A tryptophan flanked by two arginines is the only aromatic residue in the site considered here, on a (2Fe-2S) ferredoxin domain-containing protein from Pseudomonadota. The site spans loops, strands and a stretch of helix.

The target sequence is: MKDHVRSHWDAALLVCGKCSKKIGGGFGPRGKRSLTKALRDEPGFGKGRKAAIGVVETRCLGICPKGAVTLVDSRRPGRWRIVPAGADVTALTQLLDQEAVSQAAE

The starting minibinder, 94 residues long, is: GDEKAEELAARQGEAVRAALPDKQVKVEYDKEFDLISIDIKDANGNPEAKLYSMDDNGRPPYMSIALAKGSDITEEEARRLSAEAERIREKVYQ

Backbone model:
């Protein structure tokens, strides 16, 4: 009996759905996408098993600041990020990757 | 408590202002989430970056910085600001 399904995910990003619903967009080149969709549009990020980093929208994580979205990176799960609407998502992915490299080198 | 969070907010704000003397820096504390936010804008009031830290008795969830689109703050500079803010947080909660 098969007890698993393969994926290419090296990590997961968990995006608070409640924060996202409250903002109603705020991300991407035209500022109209949810953080989830904007992240999934970045190279290597996606929804399905073949992404390098999976992006999952969750129910409320308990921290929903005004005008921002709570994000958890599984590579550093104890260090939750708070991402304000209008943030540069490409820059965010680069900062996340840089933190992950620093953690691994330790 | 609230006294540690206000001390942290003040010290982190001072550090950000010192590092970015040409920027407008506003510090806020949200008691509902124990969340410090440091809003960084250019001289004209345009968004540049926002730094968040959380007062959880010196434990994560913690510190993050996000850059606004078109910010002239570099990713390297953002990392240094975040690292400095984290060092200050660690000192306050020693």
């Amino acid at each position: 009996m098969k007890d698993h399904v393969r994926s290419h995910w090296d990590a997961a990003l968990l995006v608070c759905g409640k924060c996202s619903k409250k903002i109603g967009g705020g991300f991407g080149p035209r500022g109209k996408r949810s953080l989830t969709k904007a992240l999934r549009d970045e190279p290597g990020f996606g929804k399905g098993r073949k992404a390098a980093i999976g992006v999952v929208e969750t129910r409320c994580l308990g921290i929903c600041p005004k005008g921002a979205v709570t994000l958890v990176d599984s590579r550093r799960p104890g260090r939750w990020r708070i991402v304000p609407a209008g943030a540069d998502v490409t820059a965010l992915t680069q900062l996340l990757d840089q933190e992950a490299v620093s953690q691994a080198a330790e | 408590g609230d006294e540690k969070a206000e001390e942290l907010a003040a010290r982190q704000g001072e550090a950000v202002r010192a590092a970015l003397p040409d920027k407008q820096v506003k510090v806020e504390y949200d008691k509902e989430f124990d969340l410090i936010s440091i809003d960084i804008k250019d001289a004209n009031g345009n968004p540049e970056a926002k730094l968040y830290s959380m007062d959880d008795n010196g434990r994560p969830p913690y510190m993050s910085i996000a850059l606004a689109k078109g910010s002239d703050i570099t990713e390297e500079e953002a990392r240094r600001l975040s690292a400095e803010a984290e060092r200050i947080r660690e000192k306050v909660y020693q």

Every structure and outcome below is a computational prediction, and none comes from an assay.

In the starting model, the binder's strands cover the target's Pro65, Ile82 and Pro84, while its second helix reaches the target's Gln94 and Gln98. Each candidate is compared with the parent sequence, meaning the best design so far.

Is Leu35Ile/Pro61Phe worth making? Probably not; binding is predicted to fall. The binder's Leu35, on strand 2, rests against the target's Pro65 and Ile82, while its Pro61 sits in a loop with no steady partner. The candidate has no reliable pose, so neither the shifted branch at 35 nor the new aromatic ring at 61 can be singled out.

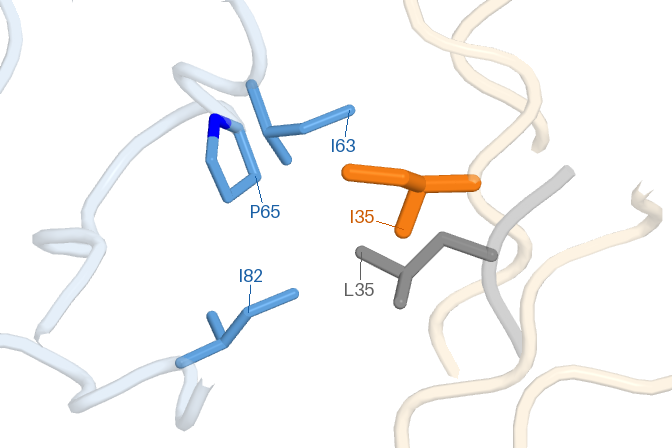
Leu35Ile, with the old side chain in gray, the new one in orange, and the target's Ile63, Pro65 and Ile82 in blue. Each close-up shows one of several predicted models, with close polar atoms joined by dashes; the text follows the consensus of the predictions, so the two can differ.

Is Arg79Leu beneficial, detrimental or neutral? Beneficial, by prediction, and it joins the parent sequence. On the binder's second helix, arginine hydrogen bonds to the target's Gln98 and lies against it. Leucine gives up the bond but touches both Gln98 and Leu95, suggesting that this part of the target's helix suits a nonpolar partner.

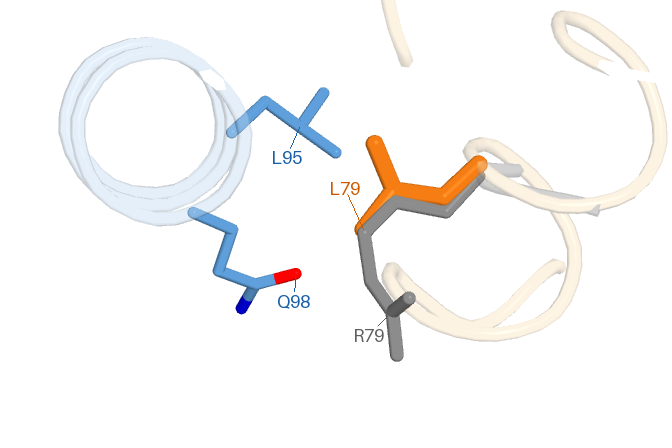
The binder's Arg79Leu beside the target's Leu95 and Gln98.

Could Leu67Asn weaken the interaction? Yes, a large loss is predicted. Leu67, on the binder's fourth strand, touches the target's Ala91 and shares a backbone hydrogen bond with its Asp88. The asparagine candidate cannot be placed with confidence, but a polar amide is plausibly a poor match for alanine's methyl group.

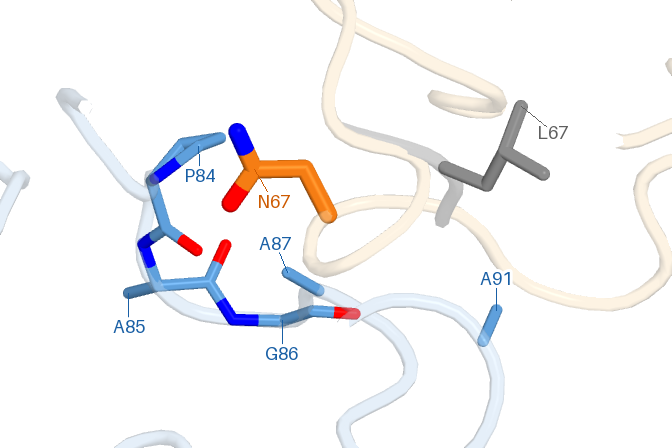
Leu67Asn laid onto the parent's pose, near the target's Pro84, Gly86 and Ala91.

Does Pro61Trp make a stronger binder or a weaker one? A much weaker one, in the model. The binder's loop proline only grazes the target's Arg79, whereas tryptophan leans on it. That added contact does not explain the loss; perhaps the loop depends on proline's restricted backbone.

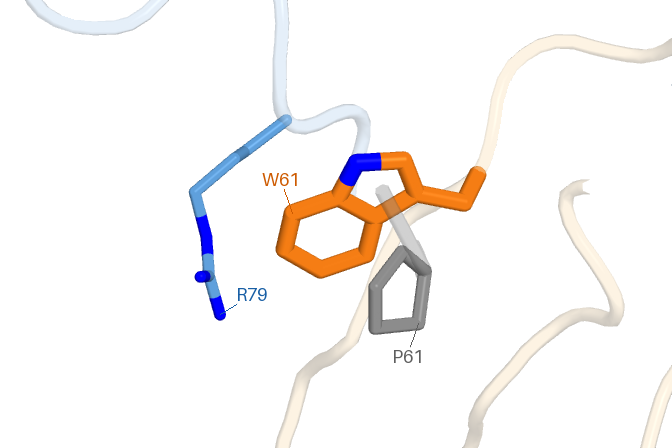
Pro61Trp next to the target's Arg79.

Which way does binding move with Phe33Tyr/Tyr62Asn? Upward, according to the prediction, and both substitutions are carried forward. At binder loop position 33, tyrosine covers the target's Ile63, Cys64 and Pro65, just as phenylalanine does. On strand 4, Tyr62 lies against the target's Gly78 and Arg79, while asparagine touches Arg79 and Trp80 and hydrogen bonds to the Trp80 backbone. The binder's Met63 loses its backbone bond to the target's Arg79. The new bond may outweigh that loss, but neither substitution is tested alone.

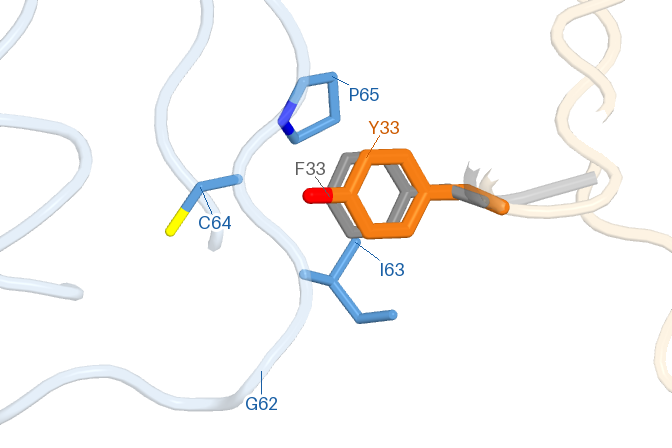
Phe33Tyr with the target's Gly62, Ile63, Cys64 and Pro65.

Does Leu67Ala/Leu79Val gain affinity? No, predicted affinity drops sharply. In the parent sequence, Leu67 meets the target's Ala91, and Leu79 meets its Leu95, Gln98 and Glu99. No dependable pose emerges for the candidate. Both replacements are shorter and may fail to reach that helix, though their effects cannot be separated here.

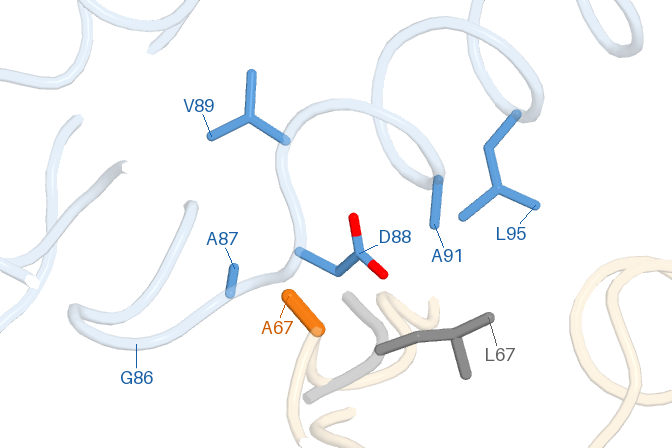
Leu67Ala laid onto the parent's pose, near the target's Asp88, Ala91 and Leu95.

Would Leu35Phe/Ala68Ser be worthwhile? Probably not; binding is expected to fall a long way. The binder's Leu35 fits against the target's Pro65 and Ile82, and the binder's loop residue Ala68 just brushes the target's Gly86 and Asp88. Phenylalanine might crowd the first spot, or serine might suit the second poorly, but without a trustworthy pose the cause stays open.

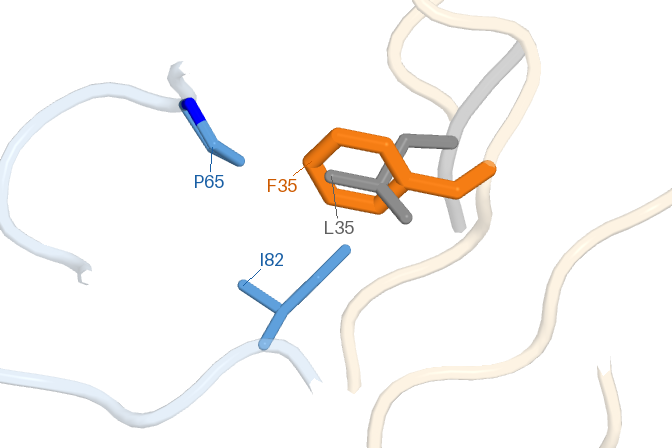
Leu35Phe beside the target's Pro65 and Ile82.

Should Leu67Met be called beneficial, detrimental or neutral? Strongly detrimental, as computed. Methionine preserves the backbone bond to the target's Asp88, but its side chain meets Leu95 instead of Ala91, and the binder's Leu79 loses touch with the target's Glu99. Being nonpolar is apparently not enough, and leucine's compact, branched shape may matter.

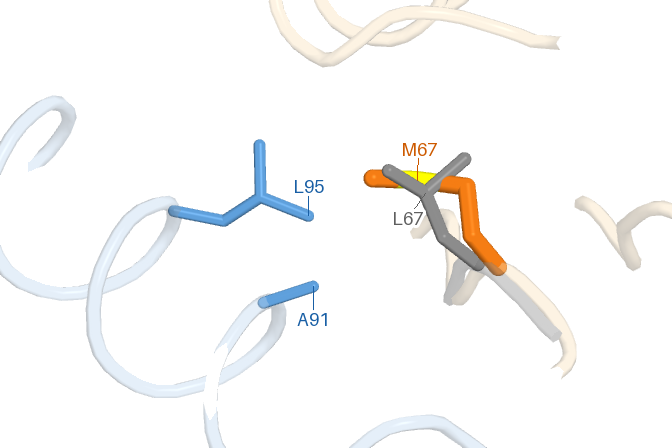
Leu67Met with the target's Ala91 and Leu95.

Might Glu86Arg weaken binding? Unlikely; it is predicted to stay similar, and the parent sequence is retained. Glu86, on the binder's second helix, forms a salt bridge with the target's Arg79. Arginine puts a like charge near that residue but pairs with the target's Glu106 instead, so the effects may roughly cancel.

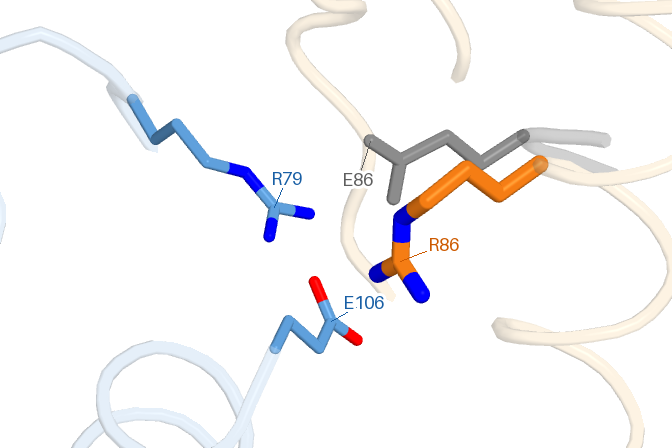
Glu86Arg with the target's Arg79 and Glu106.

Which describes the Tyr52Thr candidate, stronger or weaker? Far weaker, by prediction. From the binder's third strand, tyrosine spans the target's Ile82 and Pro84, while threonine reaches only Ile82. The binder's Ser64 also loses its hydrogen bond to the Ile82 backbone, although Met63 regains its bond to the target's Arg79. A small side chain seems unable to replace the ring's broad face.

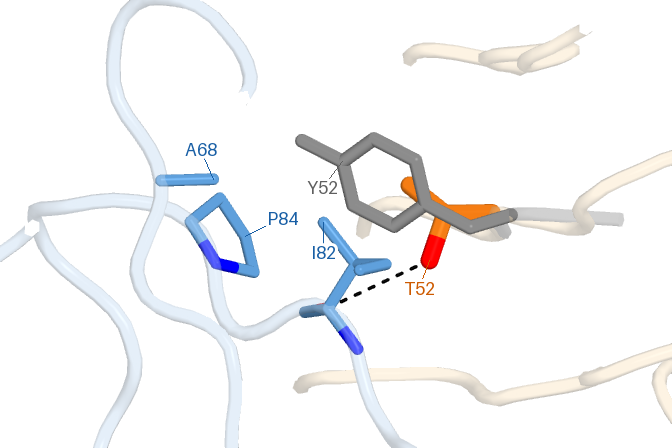
Tyr52Thr near the target's Ala68, Ile82 and Pro84.

In which direction does Ala68Met shift binding? Upward in the model, so it enters the parent sequence. Where the binder's alanine hardly reaches the target, methionine settles against Pro84 and Gly86. The neighboring binder residue, Lys69, gains a backbone hydrogen bond with Gly86, while Asn62 loses contact with the target's Arg79. The longer side chain probably fills unused space and steadies the loop.

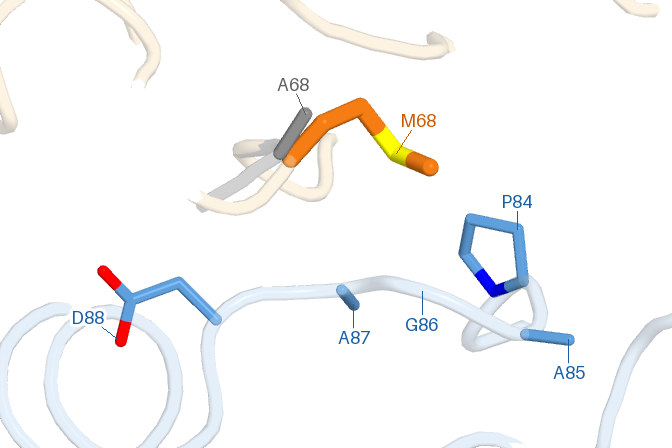
The binder's Ala68Met alongside target residues Pro84 through Asp88.

Is Leu67Ala on its own a gain-of-affinity substitution? No, computed affinity falls steeply. The backbone bond to the target's Asp88 survives, but the contact with Ala91 disappears. This points to the leucine side chain itself, and suggests that trimming it could be enough to account for the earlier Leu67Ala/Leu79Val result.

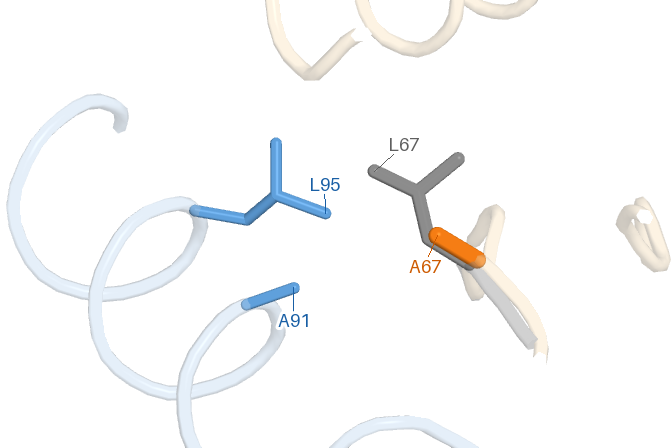
Leu67Ala with the target's Ala91 and Leu95.

Is Lys69Ala worth it? Not for binding; no real change is expected, and lysine stays. This binder loop residue hydrogen bonds to the backbone of the target's Gly28 and Pro29 and touches Asp88. Alanine keeps only the backbone bond with the target's Gly86. The lost contacts seem to add little, perhaps because holding a flexible lysine still has its own cost.

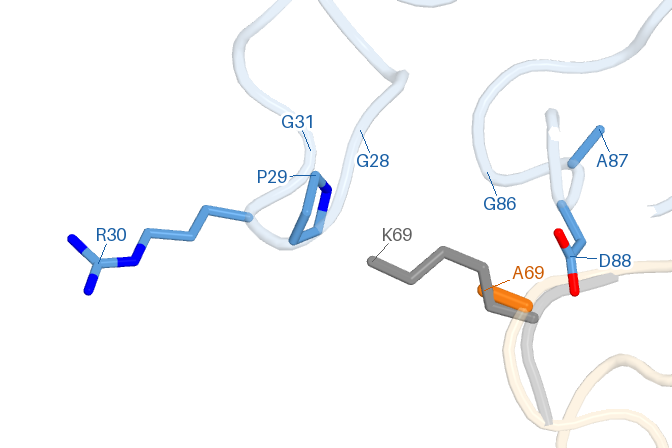
Lys69Ala near the target's Gly28, Pro29, Gly86 and Asp88.

Beneficial, detrimental or neutral: which fits Tyr52Arg/Ile65Thr? Detrimental, by a wide predicted margin. In the parent sequence, Tyr52 covers the target's Ile82 and Pro84, and Ile65, on strand 4, bonds through its backbone to the target's Arg81. The candidate's placement is too uncertain to read. A charge over nonpolar surface is a plausible problem, but the threonine may contribute too.

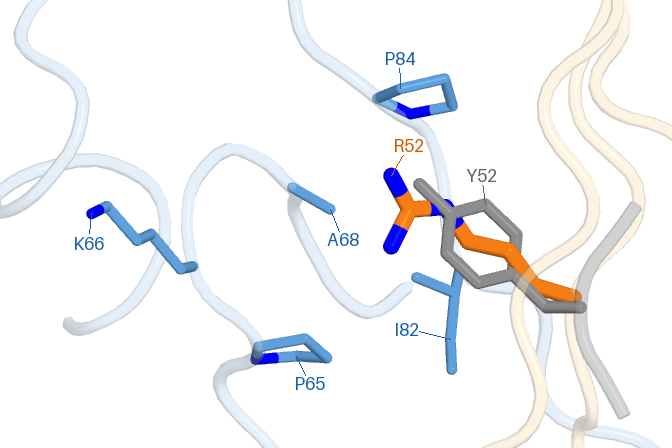
Tyr52Arg laid onto the parent's pose, near the target's Pro65, Lys66, Ile82 and Pro84.

Could Tyr52Lys loosen the interaction? Yes, it is predicted to weaken it greatly. Lysine still touches the target's Ile82 and Pro84. Elsewhere, the binder's Tyr33 loses its packing and hydrogen bond with the target's Cys64, and Lys69 loses contact with the target's Asp88. A thin, charged chain may not seat the binder the way a flat ring does.

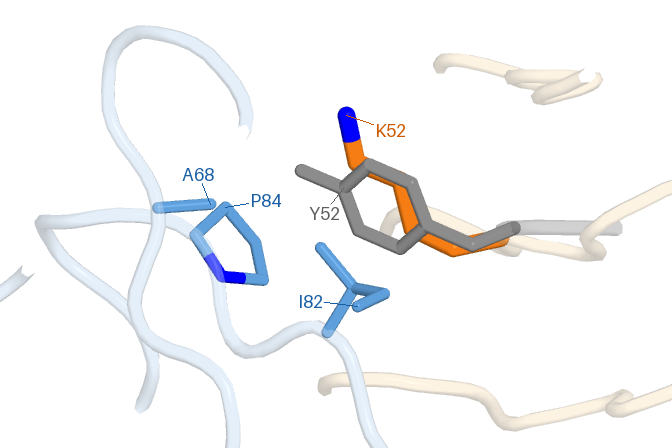
Tyr52Lys beside the target's Ala68, Ile82 and Pro84.

Is the Tyr52Trp candidate stronger or weaker than the parent sequence? Weaker, as modelled. Tryptophan keeps tyrosine's contacts with the target's Ile82 and Pro84 and adds the target's Ala68. The penalty is milder than with threonine or lysine, which suggests that an aromatic ring suits this spot but the larger one fits less comfortably.

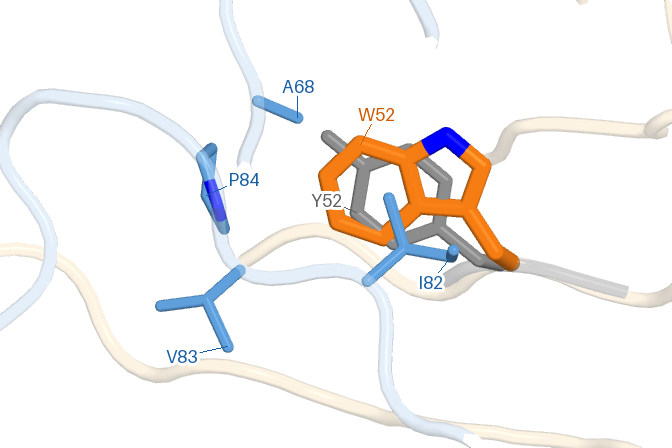
Tyr52Trp with the target's Ala68, Ile82, Val83 and Pro84.

The best design overall carries Phe33Tyr/Tyr62Asn/Ala68Met/Arg79Leu and is predicted to bind far better than the start, with a confidently modelled interface.

Its sequence is: GDEKAEELAARQGEAVRAALPDKQVKVEYDKEYDLISIDIKDANGNPEAKLYSMDDNGRPPNMSIALMKGSDITEEEALRLSAEAERIREKVYQ

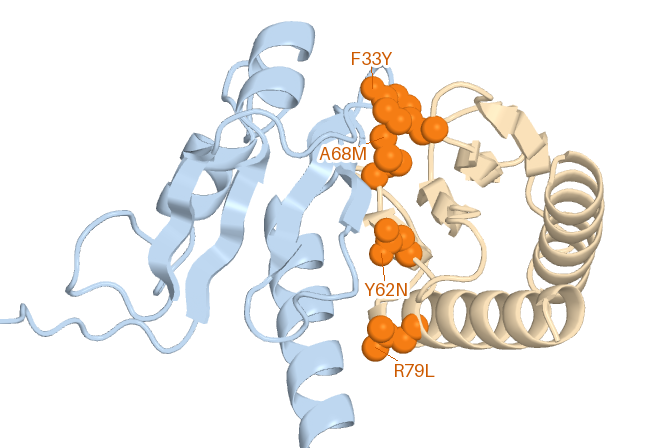
The final complex, with the target in pale blue, the binder in pale orange, and side chains that differ from the start as orange spheres.

What does this target want from a binder? The predictions favor well-fitted nonpolar contact, above all tyrosine at binder position 52, across the target's Ile82 and Pro84, and leucine at 67, against its Ala91. Methionine at 68 and leucine at 79 extend that contact to the target's Gly86 and Leu95. The binder's Tyr33 and Asn62 are favored as a pair, and each hydrogen bonds to target backbone in the final model. Leucine is the cautious choice at 35, though its replacements are tested only alongside other substitutions.

Binder positions 69 and 86 look more forgiving, accepting alanine and arginine respectively. The predictions argue against shrinking, charging or enlarging Tyr52, against exchanging Leu67 for a smaller, polar or unbranched side chain, and against putting a bulky aromatic in place of Pro61.